# Side-chain choices in a minibinder against Plabr_0747

A methionine on a β-strand of the target, the Planctomycetota UPF0301 protein Plabr_0747, offered a flexible nonpolar surface to the first helix of a 66-residue minibinder. All structures and outcomes described here were computational predictions, untested by experiment.

Target sequence: MYDSLRGQFLLATRQLRDTNFFRAVVLLLEHNEEGAMGLIINRPSSVNVSHALAGHFDVPCSSDVIYVGGPVEPSALSMLHGNPSWGDRELSVIPDVYVGSSAEAFEAMVLNGGSESDVDANYRIFSGYAGWGEGQLEGEIARGDWFTLEATAPFVFHQRPYDVWDQLLREFHKQHRILPIPADRAEWN

Starting binder sequence: SQRAQYLRIVKYQAKQLVRAYRARGISSPEFLREKFLEFLYKFFSASREFTEEELIEILDKAMRSS

Here is the predicted structure of the unmutated complex.
Amino acid sequence: MYDSLRGQFLLATRQLRDTNFFRAVVLLLEHNEEGAMGLIINRPSSVNVSHALAGHFDVPCSSDVIYVGGPVEPSALSMLHGNPSWGDRELSVIPDVYVGSSAEAFEAMVLNGGSESDVDANYRIFSGYAGWGEGQLEGEIARGDWFTLEATAPFVFHQRPYDVWDQLLREFHKQHRILPIPADRAEWN
Amino acid sequence: SQRAQYLRIVKYQAKQLVRAYRARGISSPEFLREKFLEFLYKFFSASREFTEEELIEILDKAMRSS
Repeated sequence: MYDSLRGQFLLATRQLRDTNFFRAVVLLLEHNEEGAMGLIINRPSSVNVSHALAGHFDVPCSSDVIYVGGPVEPSALSMLHGNPSWGDRELSVIPDVYVGSSAEAFEAMVLNGGSESDVDANYRIFSGYAGWGEGQLEGEIARGDWFTLEATAPFVFHQRPYDVWDQLLREFHKQHRILPIPADRAEWN
Repeated sequence: SQRAQYLRIVKYQAKQLVRAYRARGISSPEFLREKFLEFLYKFFSASREFTEEELIEILDKAMRSS
């Protein structure tokens, strides 16, 4: 049986040489024998959601921005959201994080999002993906390019994306000081 | 390759779309194909990389594997 890292965060370490991933935090959406794919969750762009979607929906004005999900196919948009009332609940990546997979889901989230309220950051829209070919991610982890840890919704929808990498690095080190380090890590962590 | 990585993303979205609609009791292949193509038209530039026939085959495989 393949040990999947689906639903983990990848934290770029200082050993990682690929400039596309400097201080990146990736949420892995899929990891199997054919490869992996994920979304950089901490890299906001200057592109407003309302401008990116204006040709497709009647999008209300907001300050929400598109995030850069990775270097693969920047014209492909994807969505993560945290609202199970819109019927996407069974498609979660991790608890309280769902993949928007239809035009109706995108429209519903955007119409409910973009206002400042107590329910901040219900969704994020990403341009592009991070991708790994067969064996590639495993090799990168083995040589120390990535730390891994369990992903959580508050970091996926974090209101201060530029703080995310530092905070998760501190969380990683706390987990490894409190628990014996090799007991619950993959052989390459 | 870039095309192989893009194919992975398109396959992933097909699986997610099929599962989401089936969870709501919607399983018509014709309906799911229409919704998949609508999604890709609006949010992906998949028509530059894949023909409509290729995209339908990707969705049909996702329906069989779900």

That methionine, target M37, lay against binder R8, I9 and Y12. The binder's second helix brought F39 and F43 up to target F106, and the acidic target residues E30, E73 and E104 also lined the site. Each variant below carried mutations in the binder and was compared with the reference, the best design up to that point.

1. Q16L was predicted to boost binding. In helix 1, the glutamine had made a backbone hydrogen bond with target S101, whereas leucine rested against target L91, V99 and S101. A nonpolar side chain probably suited this aliphatic patch. Nearby, binder R24 replaced K35 as the salt-bridge partner of target E104. This variant became the reference.

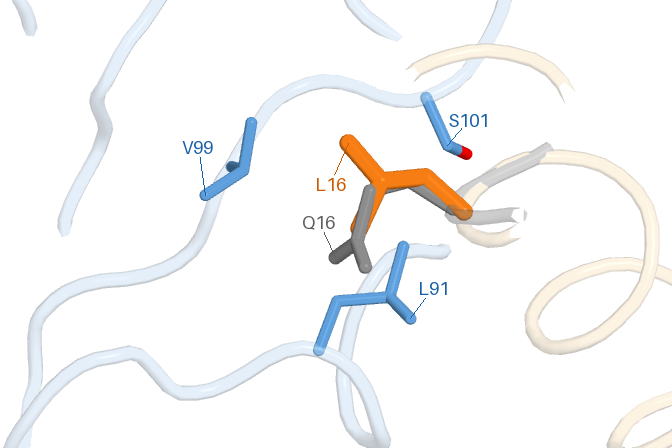
Q16L, with the old side chain in gray, the new one in orange, and target L91, V99 and S101 in blue. Each close-up shows one of several predicted models, with close polar atoms joined by dashes; only those that persist from model to model count as bonds in the text.

2. Y12N was predicted to diminish binding greatly. The helix 1 tyrosine had covered target L29, E30 and M37, and with asparagine the binder could not be placed reliably. A short, polar amide was presumably a poor substitute for a broad ring on these strands.

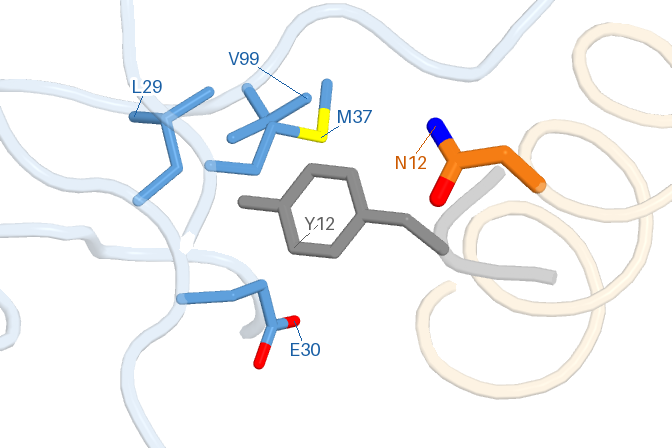
Y12N beside target L29, E30, M37 and V99.

3. With K42N+F43N, predicted binding fell steeply. In helix 2, K42 had touched target H56 and made a backbone hydrogen bond with it, while F43 had nestled among target L53, F57, L77, A103 and F106. No dependable complex emerged. Emptying that hydrophobic pocket was a likely cause, although the mutations were not tested separately.

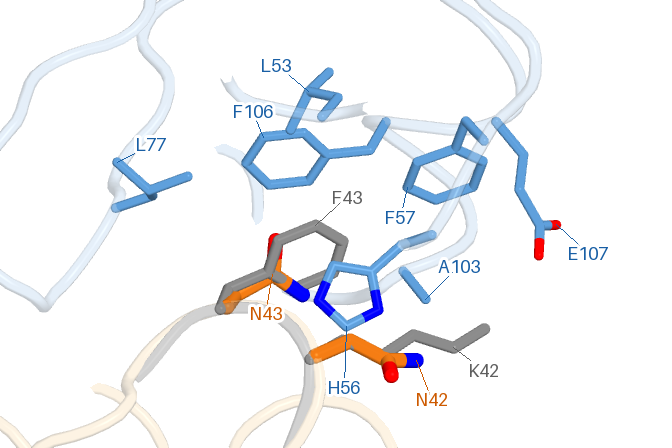
K42N+F43N laid onto the earlier design's pose, with target H56, F57, L77 and F106.

4. R24M+F44Y was expected to diminish binding sharply. R24 in helix 1 had formed a salt bridge with target E104, and F44, in the loop after helix 2, had leaned on target A76. Methionine could not keep the charge pair, but the variant's placement was too uncertain to show which mutation mattered.

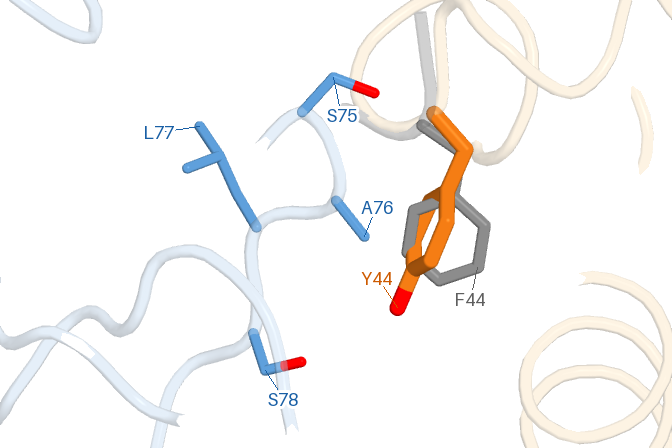
F44Y near target S75, A76, L77 and S78.

5. K15E+K42I left predicted binding about the same, and the reference stood. In helix 1, K15E turned a salt bridge with target E30 into a meeting of like charges. I42 still touched target H56, without the backbone hydrogen bond. Either these interactions counted for little, or new contacts from binder Y6 and F44 to target E73 compensated.

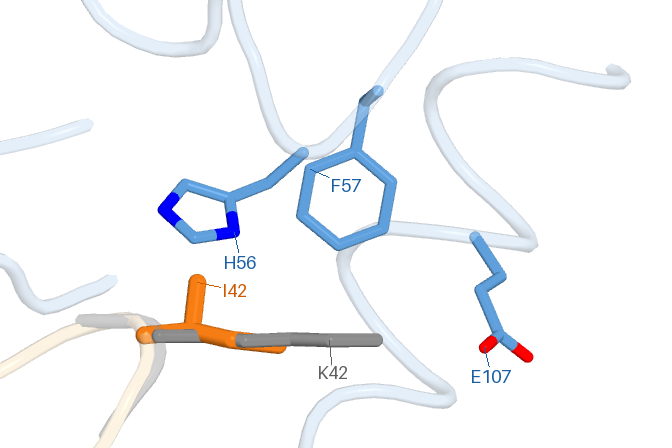
K42I with target H56, F57 and E107.

6. I9Y made little difference to predicted binding and was not kept. The helix 1 isoleucine had touched target M37 and Y129. Tyrosine gave up M37, retained Y129, reached target A76 and hydrogen-bonded to the backbone of target L77, apparently an even trade.

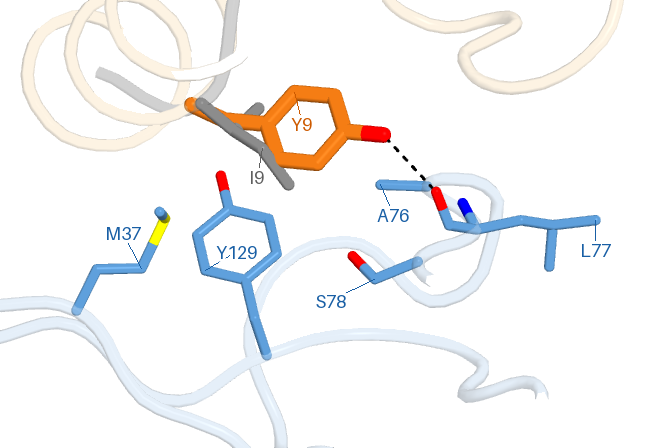
I9Y among target M37, A76, L77 and Y129.

7. S45P+A46G was predicted to boost binding. At the start of helix 3, proline settled against target S75, which serine had only grazed. Glycine made a backbone hydrogen bond with target E73, where alanine had lacked a steady partner. Proline often suits a helix's first turn, and glycine may have allowed a closer approach. Both mutations were carried forward.

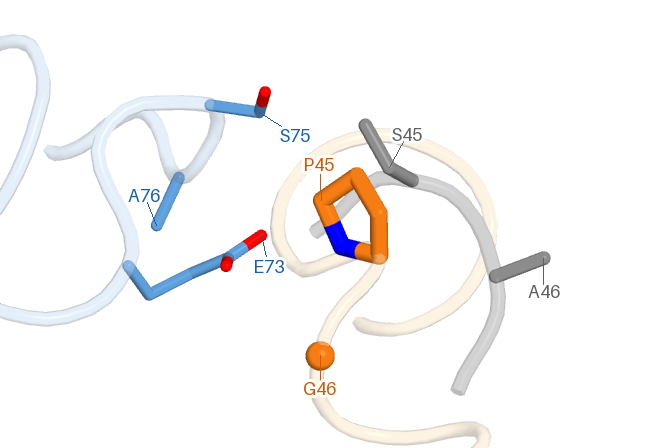
S45P+A46G alongside target E73, S75 and A76.

8. After I9V+K15E, modelled binding was essentially unchanged, as was the reference. Valine preserved the isoleucine's contacts with target M37 and Y129. E15 again faced target E30 without evident cost, suggesting that the original salt bridge was dispensable, though binder K35 also regained one with target E104.

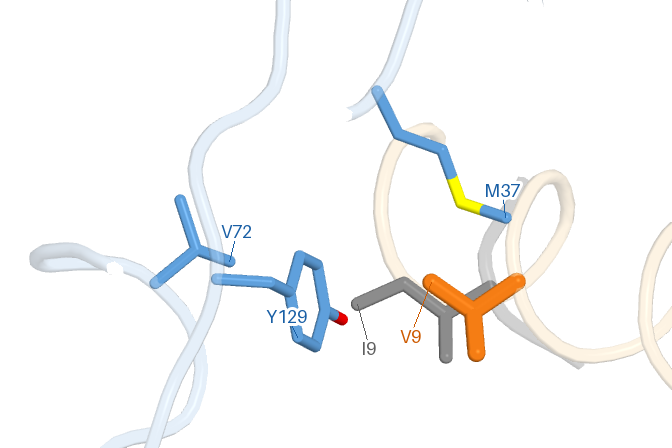
I9V next to target M37, V72 and Y129.

9. F44A was predicted to diminish binding. The loop phenylalanine had lain against target E73 and A76, both of which alanine scarcely reached. This lone mutation suggested that the position needed bulk to span the gap to the target.

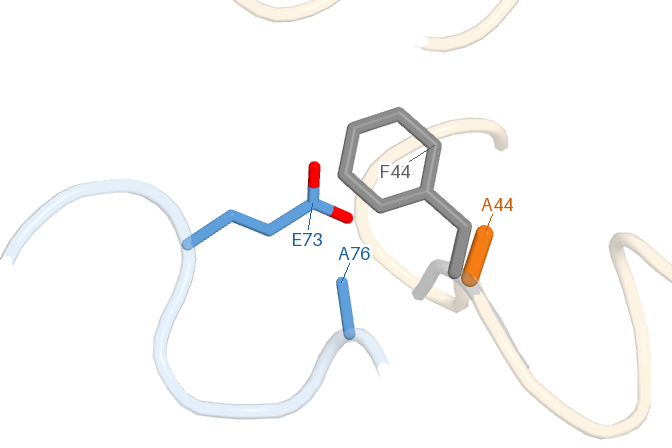
F44A facing target E73 and A76.

10. K42T+F43I lowered predicted binding. T42 touched target H56 and F57 but lost the backbone hydrogen bond to H56. I43 kept the main-chain hydrogen bond with target L77 and contact with target F106, yet no longer reached target H56, F57 or A103. Isoleucine probably underfilled the pocket, although threonine may have shared the cost.

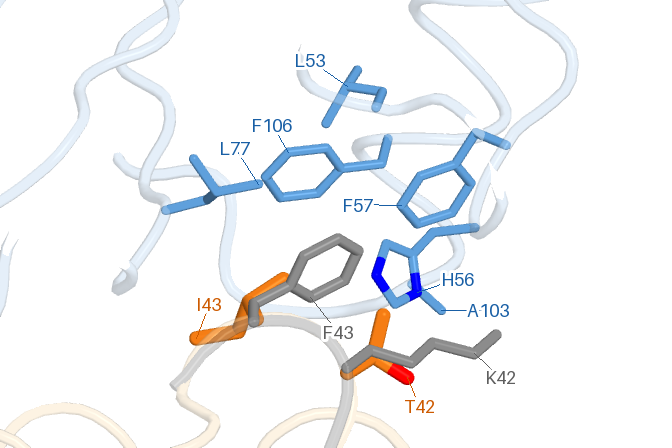
K42T+F43I amid target H56, F57, L77, A103 and F106.

11. Y6E+Y12F was computed to diminish binding. Y6 in helix 1 had rested on target V72 and E73; glutamate lost V72 and set a negative charge beside E73. F12 retained the tyrosine's partners and added target L91. Repulsion at position 6 was thus the likelier explanation, but a role for the missing Y12 hydroxyl could not be excluded.

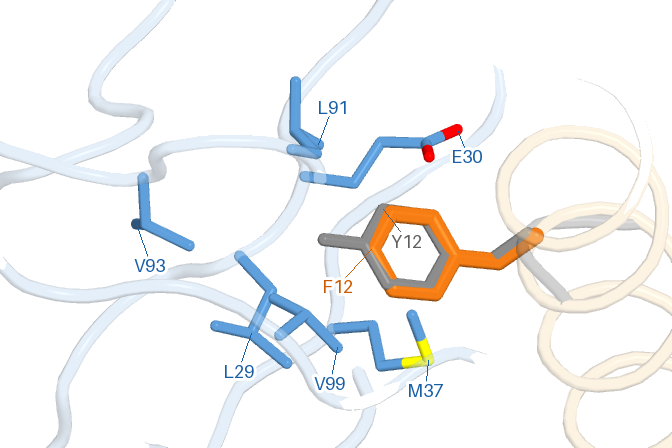
Y12F with target L29, E30, M37 and L91.

12. Q5Y+K15Y had no clear effect on predicted binding and was set aside. In helix 1, Y5 kept the glutamine's contact with target V72 and added target G131 and W132. Y15 lost the salt bridge to target E30 and merely brushed target E90. Gain and loss may have cancelled, or both may have been minor.

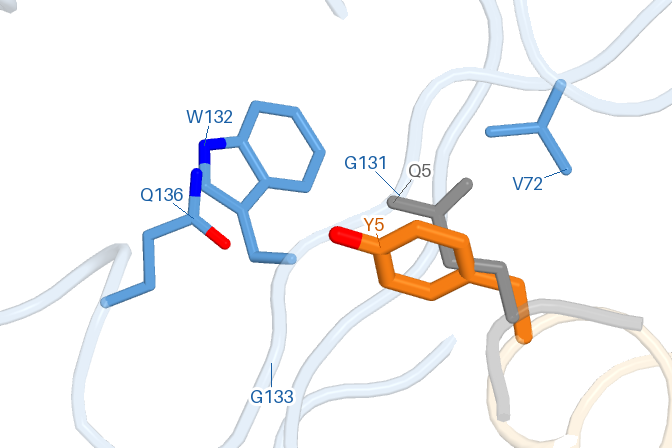
Q5Y near target V72, G131 and W132.

13. Y12E was predicted to diminish binding. Glutamate still touched target E30 and M37 but lost target L29, and the salt bridge from binder K15 to E30 disappeared. Placing an acid beside E30 probably hurt. Taken with Y12N, the result also pointed to the value of a large ring here.

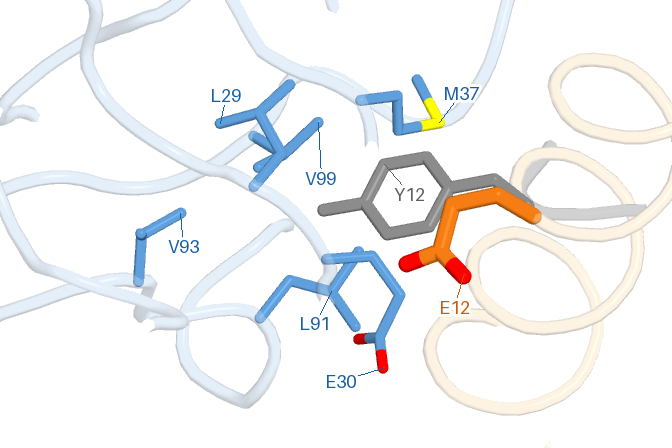
Y12E beside target L29, E30 and M37.

14. For Y21K+F43V, the prediction was diminished binding. Y21 in helix 1 had touched target S102 and hydrogen-bonded to target E104, whereas lysine found no lasting partner despite its complementary charge. V43 held on to target L77 alone, main-chain hydrogen bond included. The loss of either ring could have been responsible.

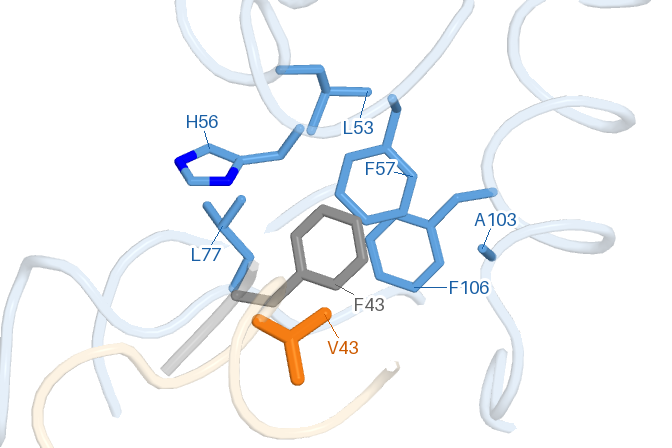
F43V with target H56, F57, L77, A103 and F106.

15. Y21R+G46E was predicted to diminish binding severely. Arginine, like lysine, failed to replace the tyrosine's contacts with target S102 and E104. E46 gained a hydrogen bond to target S75, but lost glycine's backbone bond to target E73 and brought its charge close to that acid. Repulsion may have compounded the loss at position 21.

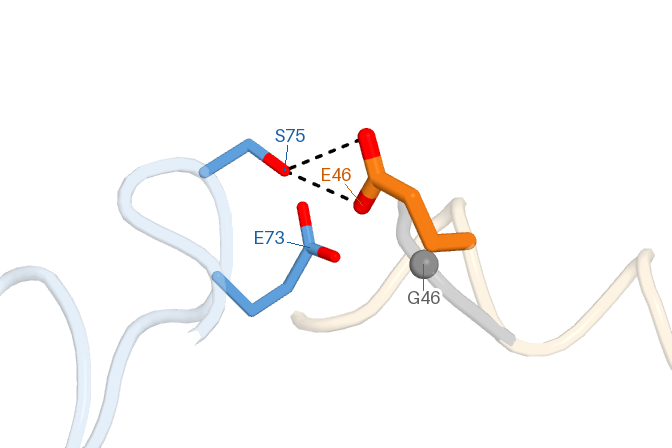
G46E next to target E73 and S75.

16. A20Y+A23E was expected to boost binding. In helix 1, A20 had hardly reached the target, while tyrosine spread across target W86, S102 and E104. E23 exchanged alanine's contact with target R89 for a seemingly unfavorable place near target D88, and binder R19 gained a salt bridge with target E90. The added aromatic surface was a plausible cause, though it was not isolated. Both mutations entered the reference.

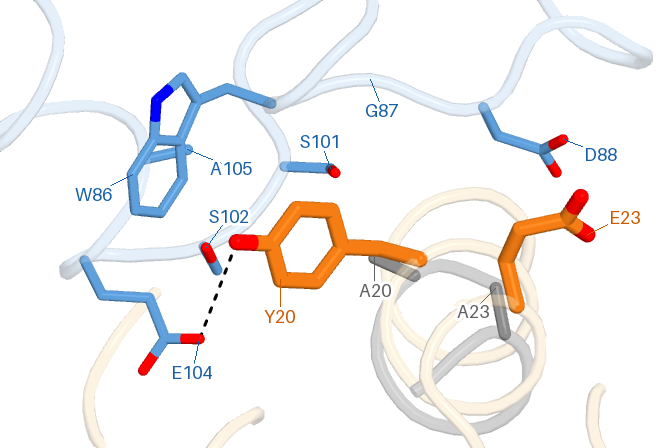
A20Y+A23E with target W86, D88, S102 and E104.

17. F44Y alone left predicted binding much as it was and was not adopted. The ring stayed on target A76 and added contact and a hydrogen bond with target S78. This tolerance cast suspicion on R24M in variant 4, although the reference had changed in between.

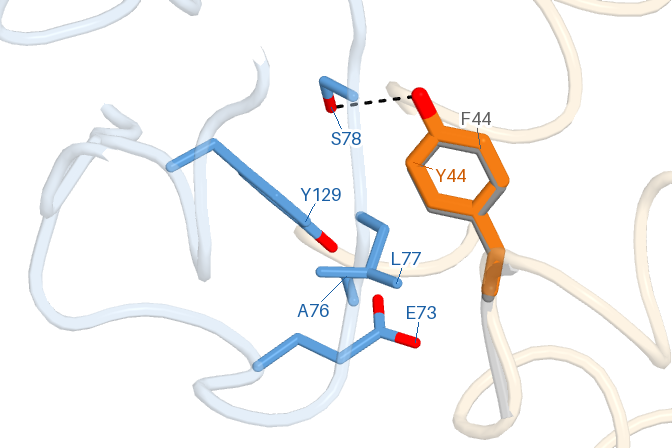
F44Y beside target E73, A76 and S78.

18. R8P+Y21M brought a large drop in predicted binding. R8 had lain along target G35, A36 and M37 and hydrogen-bonded to the backbones of target E34 and W132. Proline only skimmed M37 and may also have distorted helix 1. M21 lost the tyrosine's contacts with target S102 and E104, so both mutations could have contributed.

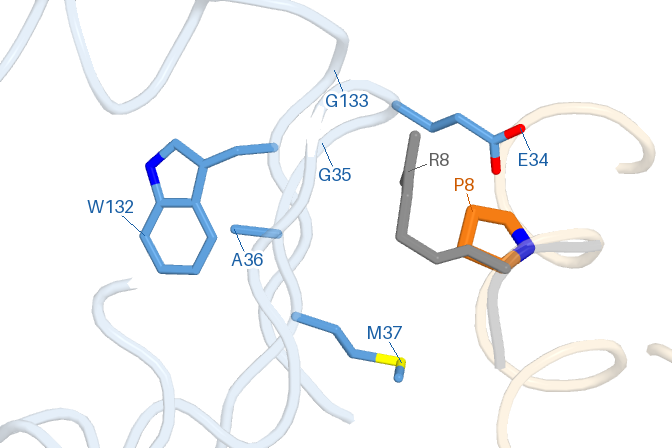
R8P near target E34, G35, A36, M37 and W132.

The best design overall was variant 16, which carried Q16L+A20Y+A23E+S45P+A46G. It was predicted to bind far better than the starting design, and its interface was modelled with confidence.

Final binder sequence: SQRAQYLRIVKYQAKLLVRYYRERGISSPEFLREKFLEFLYKFFPGSREFTEEELIEILDKAMRSS

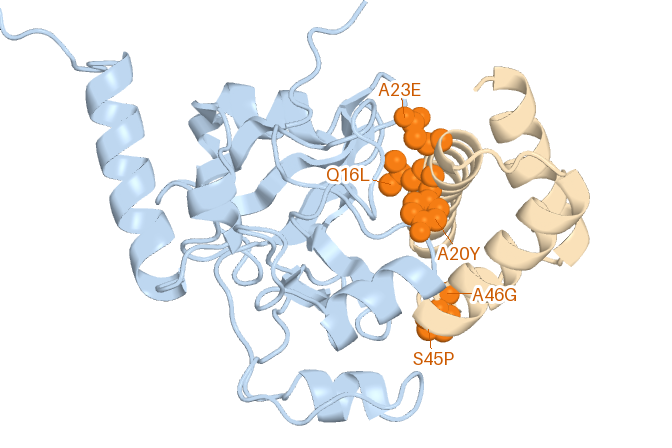
The final complex, with the target in pale blue, the binder in pale orange and side chains that differ from the start as orange spheres.

Along binder helix 1, the predictions favored an aromatic ring at position 12 over target L29 and M37, and leucine at 16 against target L91 and V99. On the weaker evidence of paired mutations, they also favored arginine at 8 to reach the target backbone, and tyrosines at 20 and 21 near target S102 and E104. Further along the binder, they preferred phenylalanine at 43 in the pocket around target L77 and F106, either phenylalanine or tyrosine at 44, and proline with glycine at 45 and 46. Binder positions 5, 9 and 15 tolerated the replacements tried.

The predictions argued against shrinking the interface rings, placing proline within helix 1, or putting acids at binder positions 6, 12 and 46, next to target E73 or E30. Like charges were tolerated at binder positions 15 and 23, however, and an extra hydrogen bond did not ensure a gain. Well-fitted nonpolar and aromatic surface was the better guide to predicted binding.